Q: The target is a bacterial antibiotic biosynthesis monooxygenase: MPFVTVSHWTATEVTDEMIAKADAKFVPLIKANGATGVQMVRTGDLSICVITQYADAATAQSAQAKIAGLREQVAKEFPMTMTSAHGGDVVGGS

The starting binder is a nanobody: DVQLVESGGGLVQPGGSLRLSCAASGFTFRIDSMGWFRQAPGKEREFIGGIMWSSGSPYYAVSVKGRFTISRDNSKNTLYLQMNSLRPEDTAVYYCAALVARFYPHFEMEMYWGQGTLVTVSS

Computed backbone of the complex, before any changes:
């Protein structure tokens, strides 16, 4: 079953340039760790939601250690950090 | 389910140093990472640095790199923030935070917060 994670991030600023740099750098790395899709969604002036799809739960779980290293890198390069995450099997939709 | 208590805030002169502590209790085995945030009057809460709990690897926001050191004492479940070369703009309420993971029944990570400790940098 496809597996999706949803993570929430807070920032001290969110600009089009910062989003473009993060998109160009981190989305390919997340996909290289097994994600089949990655979307960054602006949910507020200082908040971003990242939606990541995997082929299955095992792939998502094996990616978690590598994704933790990416979180550390994001904190060093961008004024943003993750504050929550949730994941589960896709049980509906198209 | 995880409780955090900060201590060590106070008044300090510019150029001075201060060490903050944050004691974690409860289900601390589920801590993924811990970190420090600060909120100056009239500003949004700012991430200043954290530590991956399993590796002990610290990381810092650009605004404080080189002046602040984050460390931990695993035996006491305590996070530290050593602040050096303090400036008036470092005046803020400093919050300890823990990102706590759970894998059953569903995957989730949630941020738990301390009450905050005031640091004032002034002559």

Where do they meet?

A: Every structure and binding effect here is computed, not measured. Numbering runs sequentially along each chain, without an antibody scheme. The binder's CDR3 lies along a target strand, with F107, M109 and M111 making backbone hydrogen bonds to target G87, A85 and T83. On a target helix, R71 forms a salt bridge with binder D32, while binder Y59 rests against target E72, A75 and K76. Each mutant is made from the template, the best design so far.

Q: What does the binder substitution F107N do?

A: Computed binding goes down sharply. The ring covers target A85, H86 and G87, whereas the mutant has no reliable placement. A small polar amide probably cannot replace that packing.

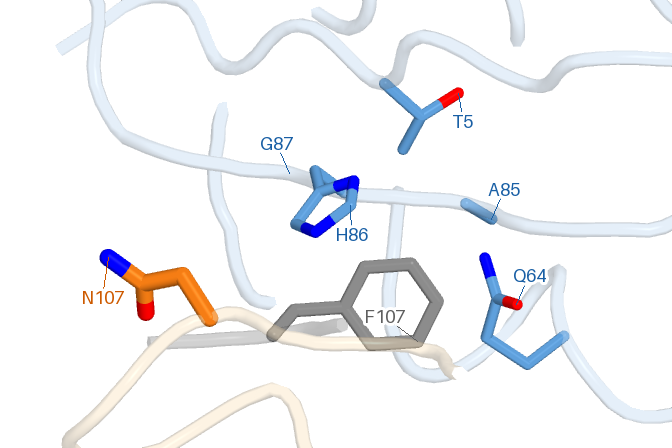
F107N overlaid on the template's pose, old side chain gray and new orange, with target T5, Q64, A85, H86 and G87 in blue. Throughout, dashed lines are the polar contacts of just the one model drawn; some don't hold up in repeat predictions, and the text doesn't count them.

Q: And L99I, M109F and M111S, all in CDR3?

A: The combination is predicted to be strongly deleterious. The original side chains lie against target T83 and A85. Reshaping them may spoil the fit along the strand, but no dependable pose emerges to show how.

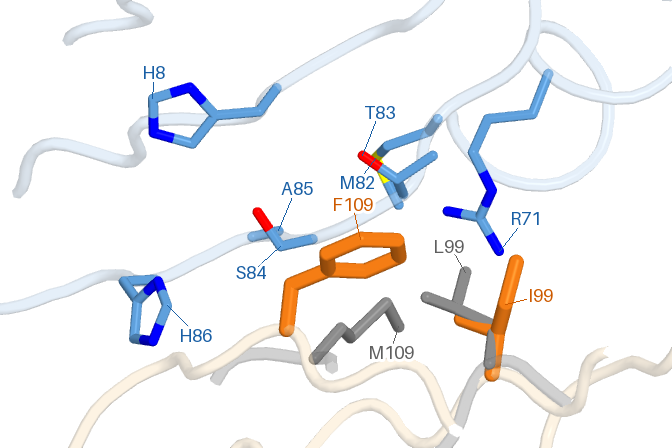
M109F and L99I overlaid on the template's pose near target M82, T83 and A85.

Q: What about F103W, in the same loop?

A: Computed binding goes up. Phenylalanine has no stable contact, while tryptophan reaches target F3, A60, Q61 and Q64, plausibly thanks to its larger ring system. Binder F107 also gains target T5, though binder L99 leaves target T83. This becomes the template.

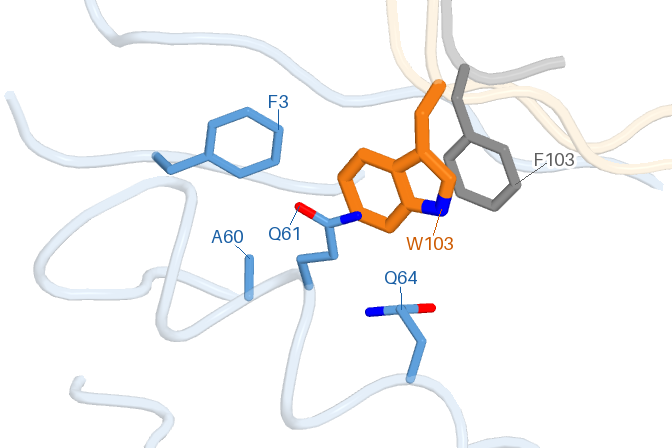
F103W with target F3, A60, Q61 and Q64.

Q: How do M52Y, L99E and W103H fare?

A: Computed binding drops steeply. In the template, CDR2's M52 touches target A68, L99 touches target M82, and W103 holds its new patch. More polar replacements may suit these contacts poorly, but the mutant's placement is uncertain.

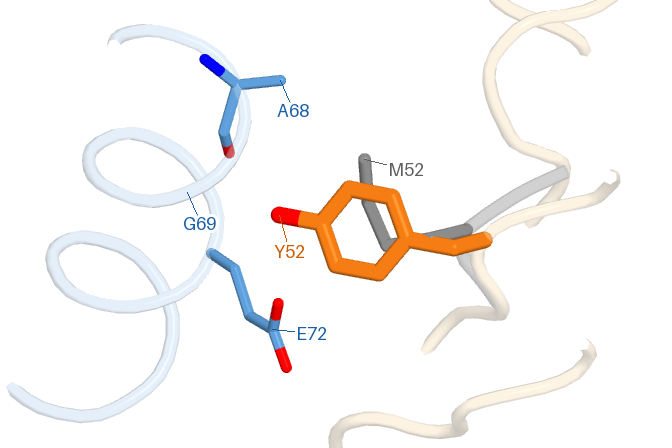
M52Y overlaid on the template's pose near target A68, G69 and E72.

Q: And M52V alone?

A: It is predicted to be deleterious. Valine still touches target A68, but binder E44 loses target L46 and binder E110 loses its hydrogen bond to target H86. The local contact doesn't explain the decline.

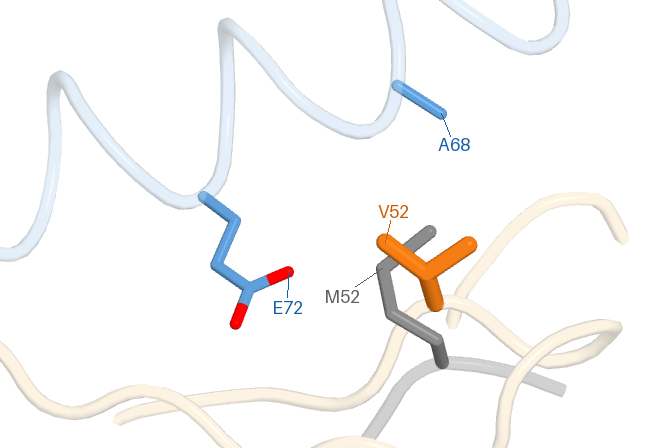
M52V with target A68 and E72.

Q: What happens with D32E, Y59N and L99I?

A: Computed binding goes far down, with no trustworthy pose. The substitutions alter CDR1's salt-bridge partner for target R71, CDR2's ring on the helix and the leucine against target M82, so the blame cannot be apportioned.

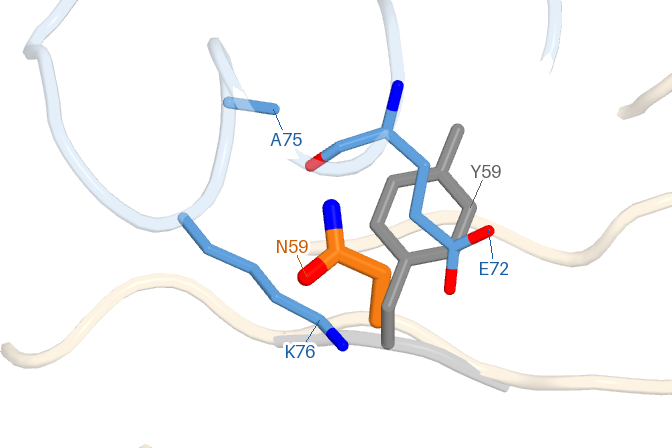
Y59N overlaid on the template's pose near target E72, A75 and K76.

Q: What of M52F, H106Y and E110K?

A: Together they are predicted to be about neutral, and the template stays. F52 trades target A68 for R71, E72 and A75, Y106 only grazes target G87 as histidine does, and K110 loses the hydrogen bond to target H86. Gains and losses may cancel.

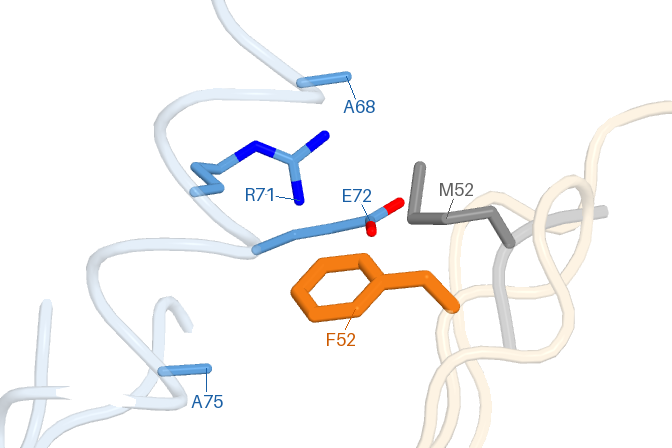
M52F with target A68, R71, E72 and A75.

Q: And F107R with M109Q?

A: This pair is predicted to be highly deleterious. Template F107 contacts target T5, Q64, H86 and G87, and M109 contacts target R71, M82 and A85. The mutant cannot be placed reliably, perhaps because charged and polar groups replace hydrophobic packing.

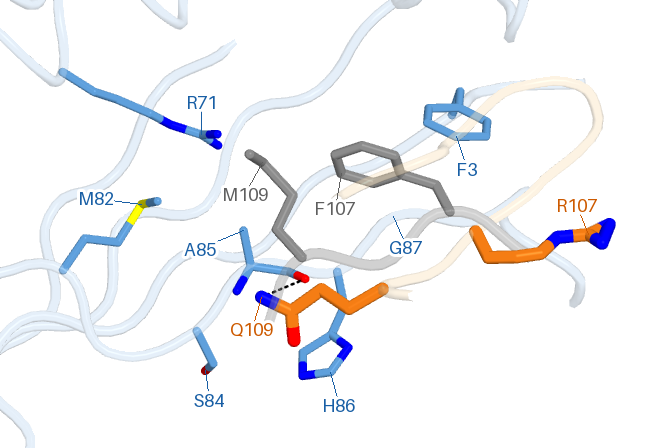
F107R and M109Q with target residues including R71, M82, A85, H86 and G87.

Q: What does M52F do alongside P58T?

A: Computed binding rises, and both enter the template. F52 again spreads over target R71, E72 and A75, while T58 brushes target K76, where proline has no lasting contact. Binder S55 and Y59 gain hydrogen bonds to target E72 and T81, respectively. A flat ring plausibly suits this helix face, but neither substitution is tested alone.

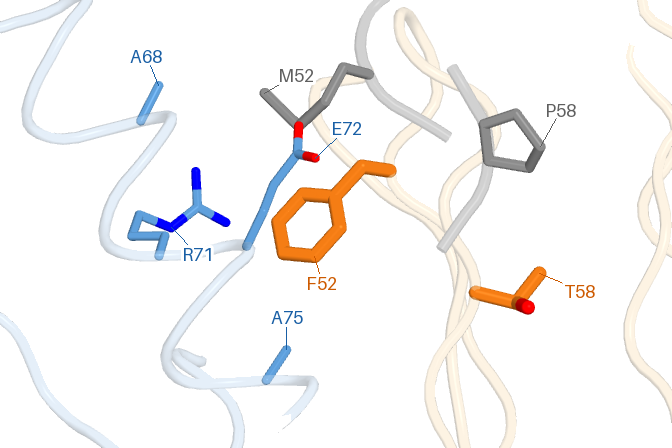
M52F and P58T with target A68, R71, E72 and A75.

Q: How about D32Y, Y104F and M111R?

A: Computed binding falls a long way, leaving no credible pose. Binder Y104 has no regular partner, so likelier causes are removing the charge facing target R71 and adding one where methionine lies on target T83.

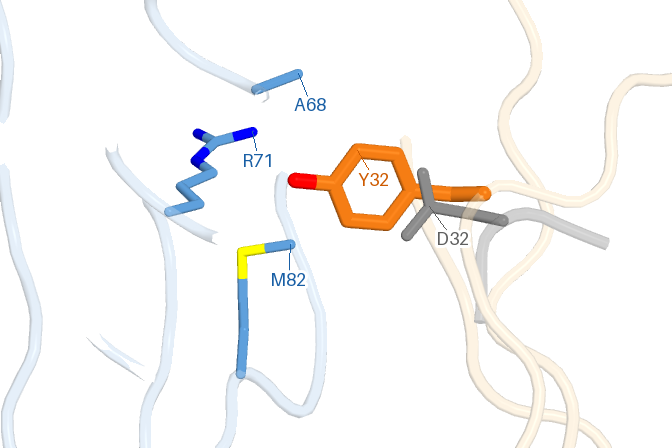
D32Y overlaid on the template's pose near target A68, R71 and M82.

Q: And F29G with D32E, both in CDR1?

A: They are predicted to be deleterious. Glutamate keeps the salt bridge to target R71, and binder position 29 has no consistent contact either way, so the contacts offer no explanation. Glycine might loosen the loop.

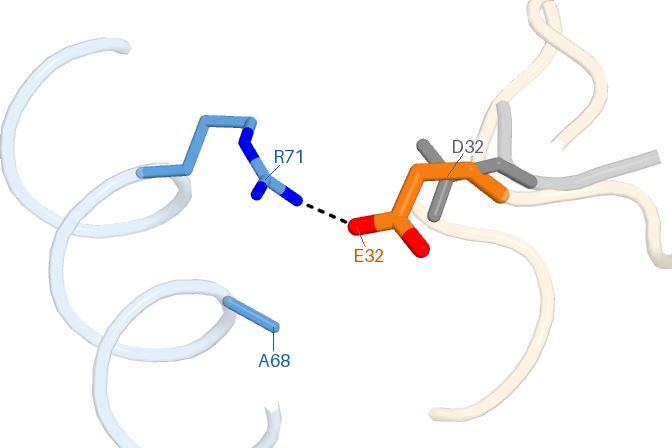
D32E with target A68 and R71.

Q: What comes of S33T, A101K and H106P?

A: The trio is predicted to be beneficial and joins the template. Binder position 33 still skims target R71, 101 stays unengaged, and 106 gives up a faint touch on target G87. Binder F107, however, gains target F3 and A60 while losing target A85 and its backbone bond to G87. Proline may reshape CDR3, though no substitution can be credited individually.

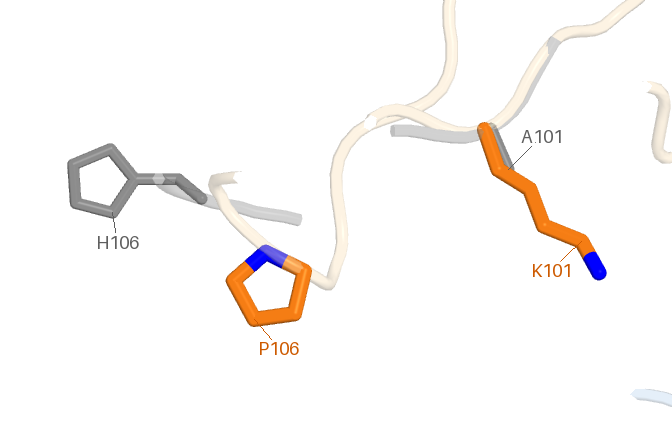
H106P and A101K, with the old binder overlaid on the new pose and no target residue close enough to draw.

Q: What about F52M, W103F and M111P?

A: Computed binding goes down. M52 keeps only target E72, P111 shifts from target T83 to S84, and binder D32 loses its salt bridge. W103 has no persistent contact in this template, nor does its replacement, so the other two substitutions look likelier causes.

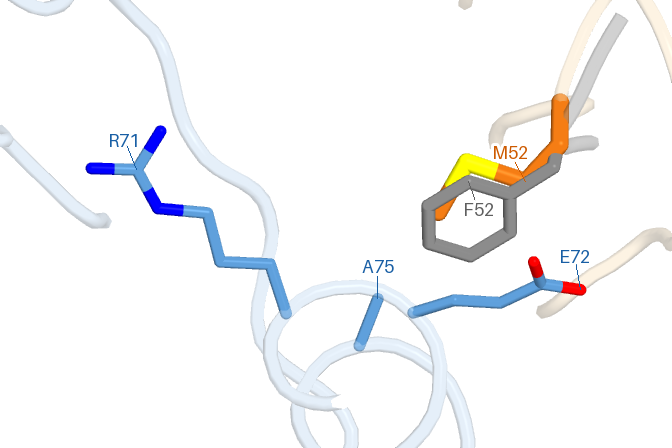
F52M with target R71, E72 and A75.

Q: And D32N with Y59R?

A: The pair is predicted to be severely deleterious. R59 keeps tyrosine's contact with target A75 and hydrogen bond to target T81, adding a bond to the A75 backbone. Uncharged N32 loses target R71, as does binder F52. The missing salt bridge is the leading suspect, though arginine near target K76 could also hurt.

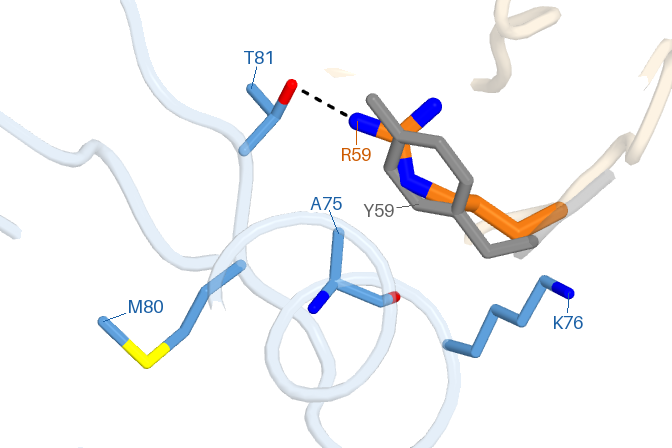
Y59R with target A75, K76, M80 and T81.

Q: How do D32S, Y59I and F107L compare?

A: Computed binding goes down heavily, and the pose is unresolved. The acid facing target R71 disappears along with two aromatic rings, one on target A75 and T81, the other on the patch around target F3 and A60. Any of these losses could matter.

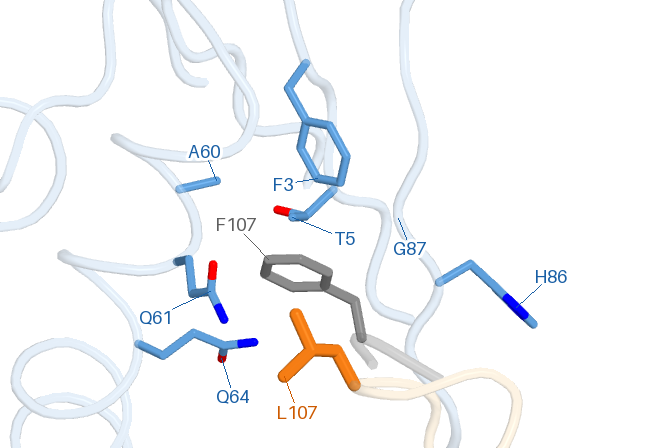
F107L overlaid on the template's pose near target F3, T5, A60, Q61 and Q64.

Q: What does M111R do by itself?

A: It is predicted to be strongly deleterious. Packing against target T83 gives way to a hydrogen bond with the backbone of target M82, which probably fails to repay the cost of confining a bulky, charged group.

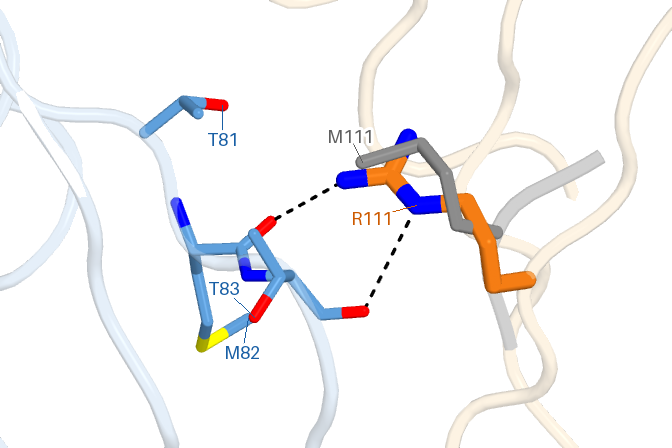
M111R with target T81, M82 and T83.

Q: And M111G?

A: Computed binding goes down, though less than with arginine. Glycine hardly reaches target T83, suggesting that methionine's side chain supplies useful packing.

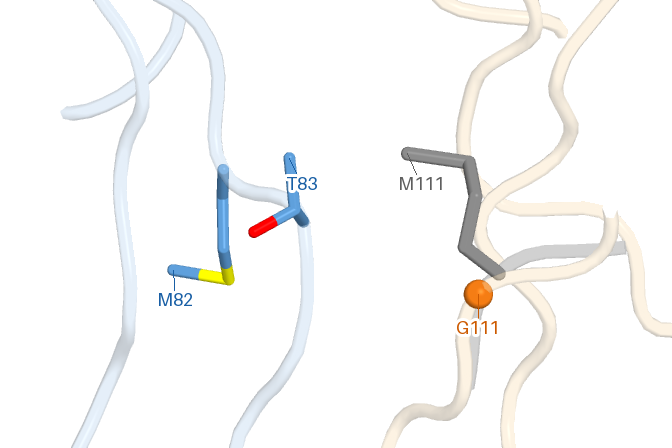
M111G with target M82 and T83.

Q: Which design comes out best overall?

A: The one carrying S33T, M52F, P58T, A101K, F103W and H106P, with computed binding far above the start and a confidently predicted interface: DVQLVESGGGLVQPGGSLRLSCAASGFTFRIDTMGWFRQAPGKEREFIGGIFWSSGSTYYAVSVKGRFTISRDNSKNTLYLQMNSLRPEDTAVYYCAALVKRWYPPFEMEMYWGQGTLVTVSS

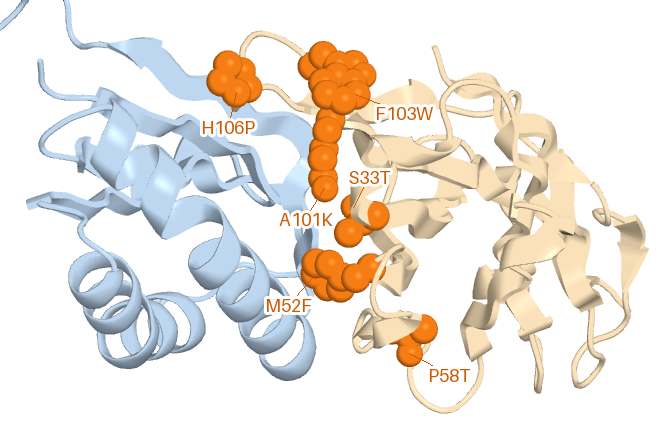
The final complex, target pale blue and binder pale orange, with side chains that differ from the start as orange spheres.

Q: What does this target want from a binder?

A: On the target helix, the predictions favor aspartate at binder position 32 to pair with target R71, phenylalanine at 52 across target R71, E72 and A75, and tyrosine at 59 linking target A75 and T81.

Along the strand, they favor hydrophobic side chains: binder L99 and M111 around target M82 and T83, and binder M109 on target A85, with a backbone hydrogen bond. Binder E108 adds hydrogen bonds to target H86 and G87, and aromatic F107 spans target F3, T5, A60, Q61 and Q64. Tryptophan at binder position 103 helps when introduced, although its contacts do not persist.

The predictions argue against removing the binder's acid at 32, putting valine at 52, making 107 polar, or placing arginine or glycine at 111. The evidence is most direct at 52, 103, 107 and 111, where single substitutions isolate the effect; elsewhere it rests on contacts and combined substitutions.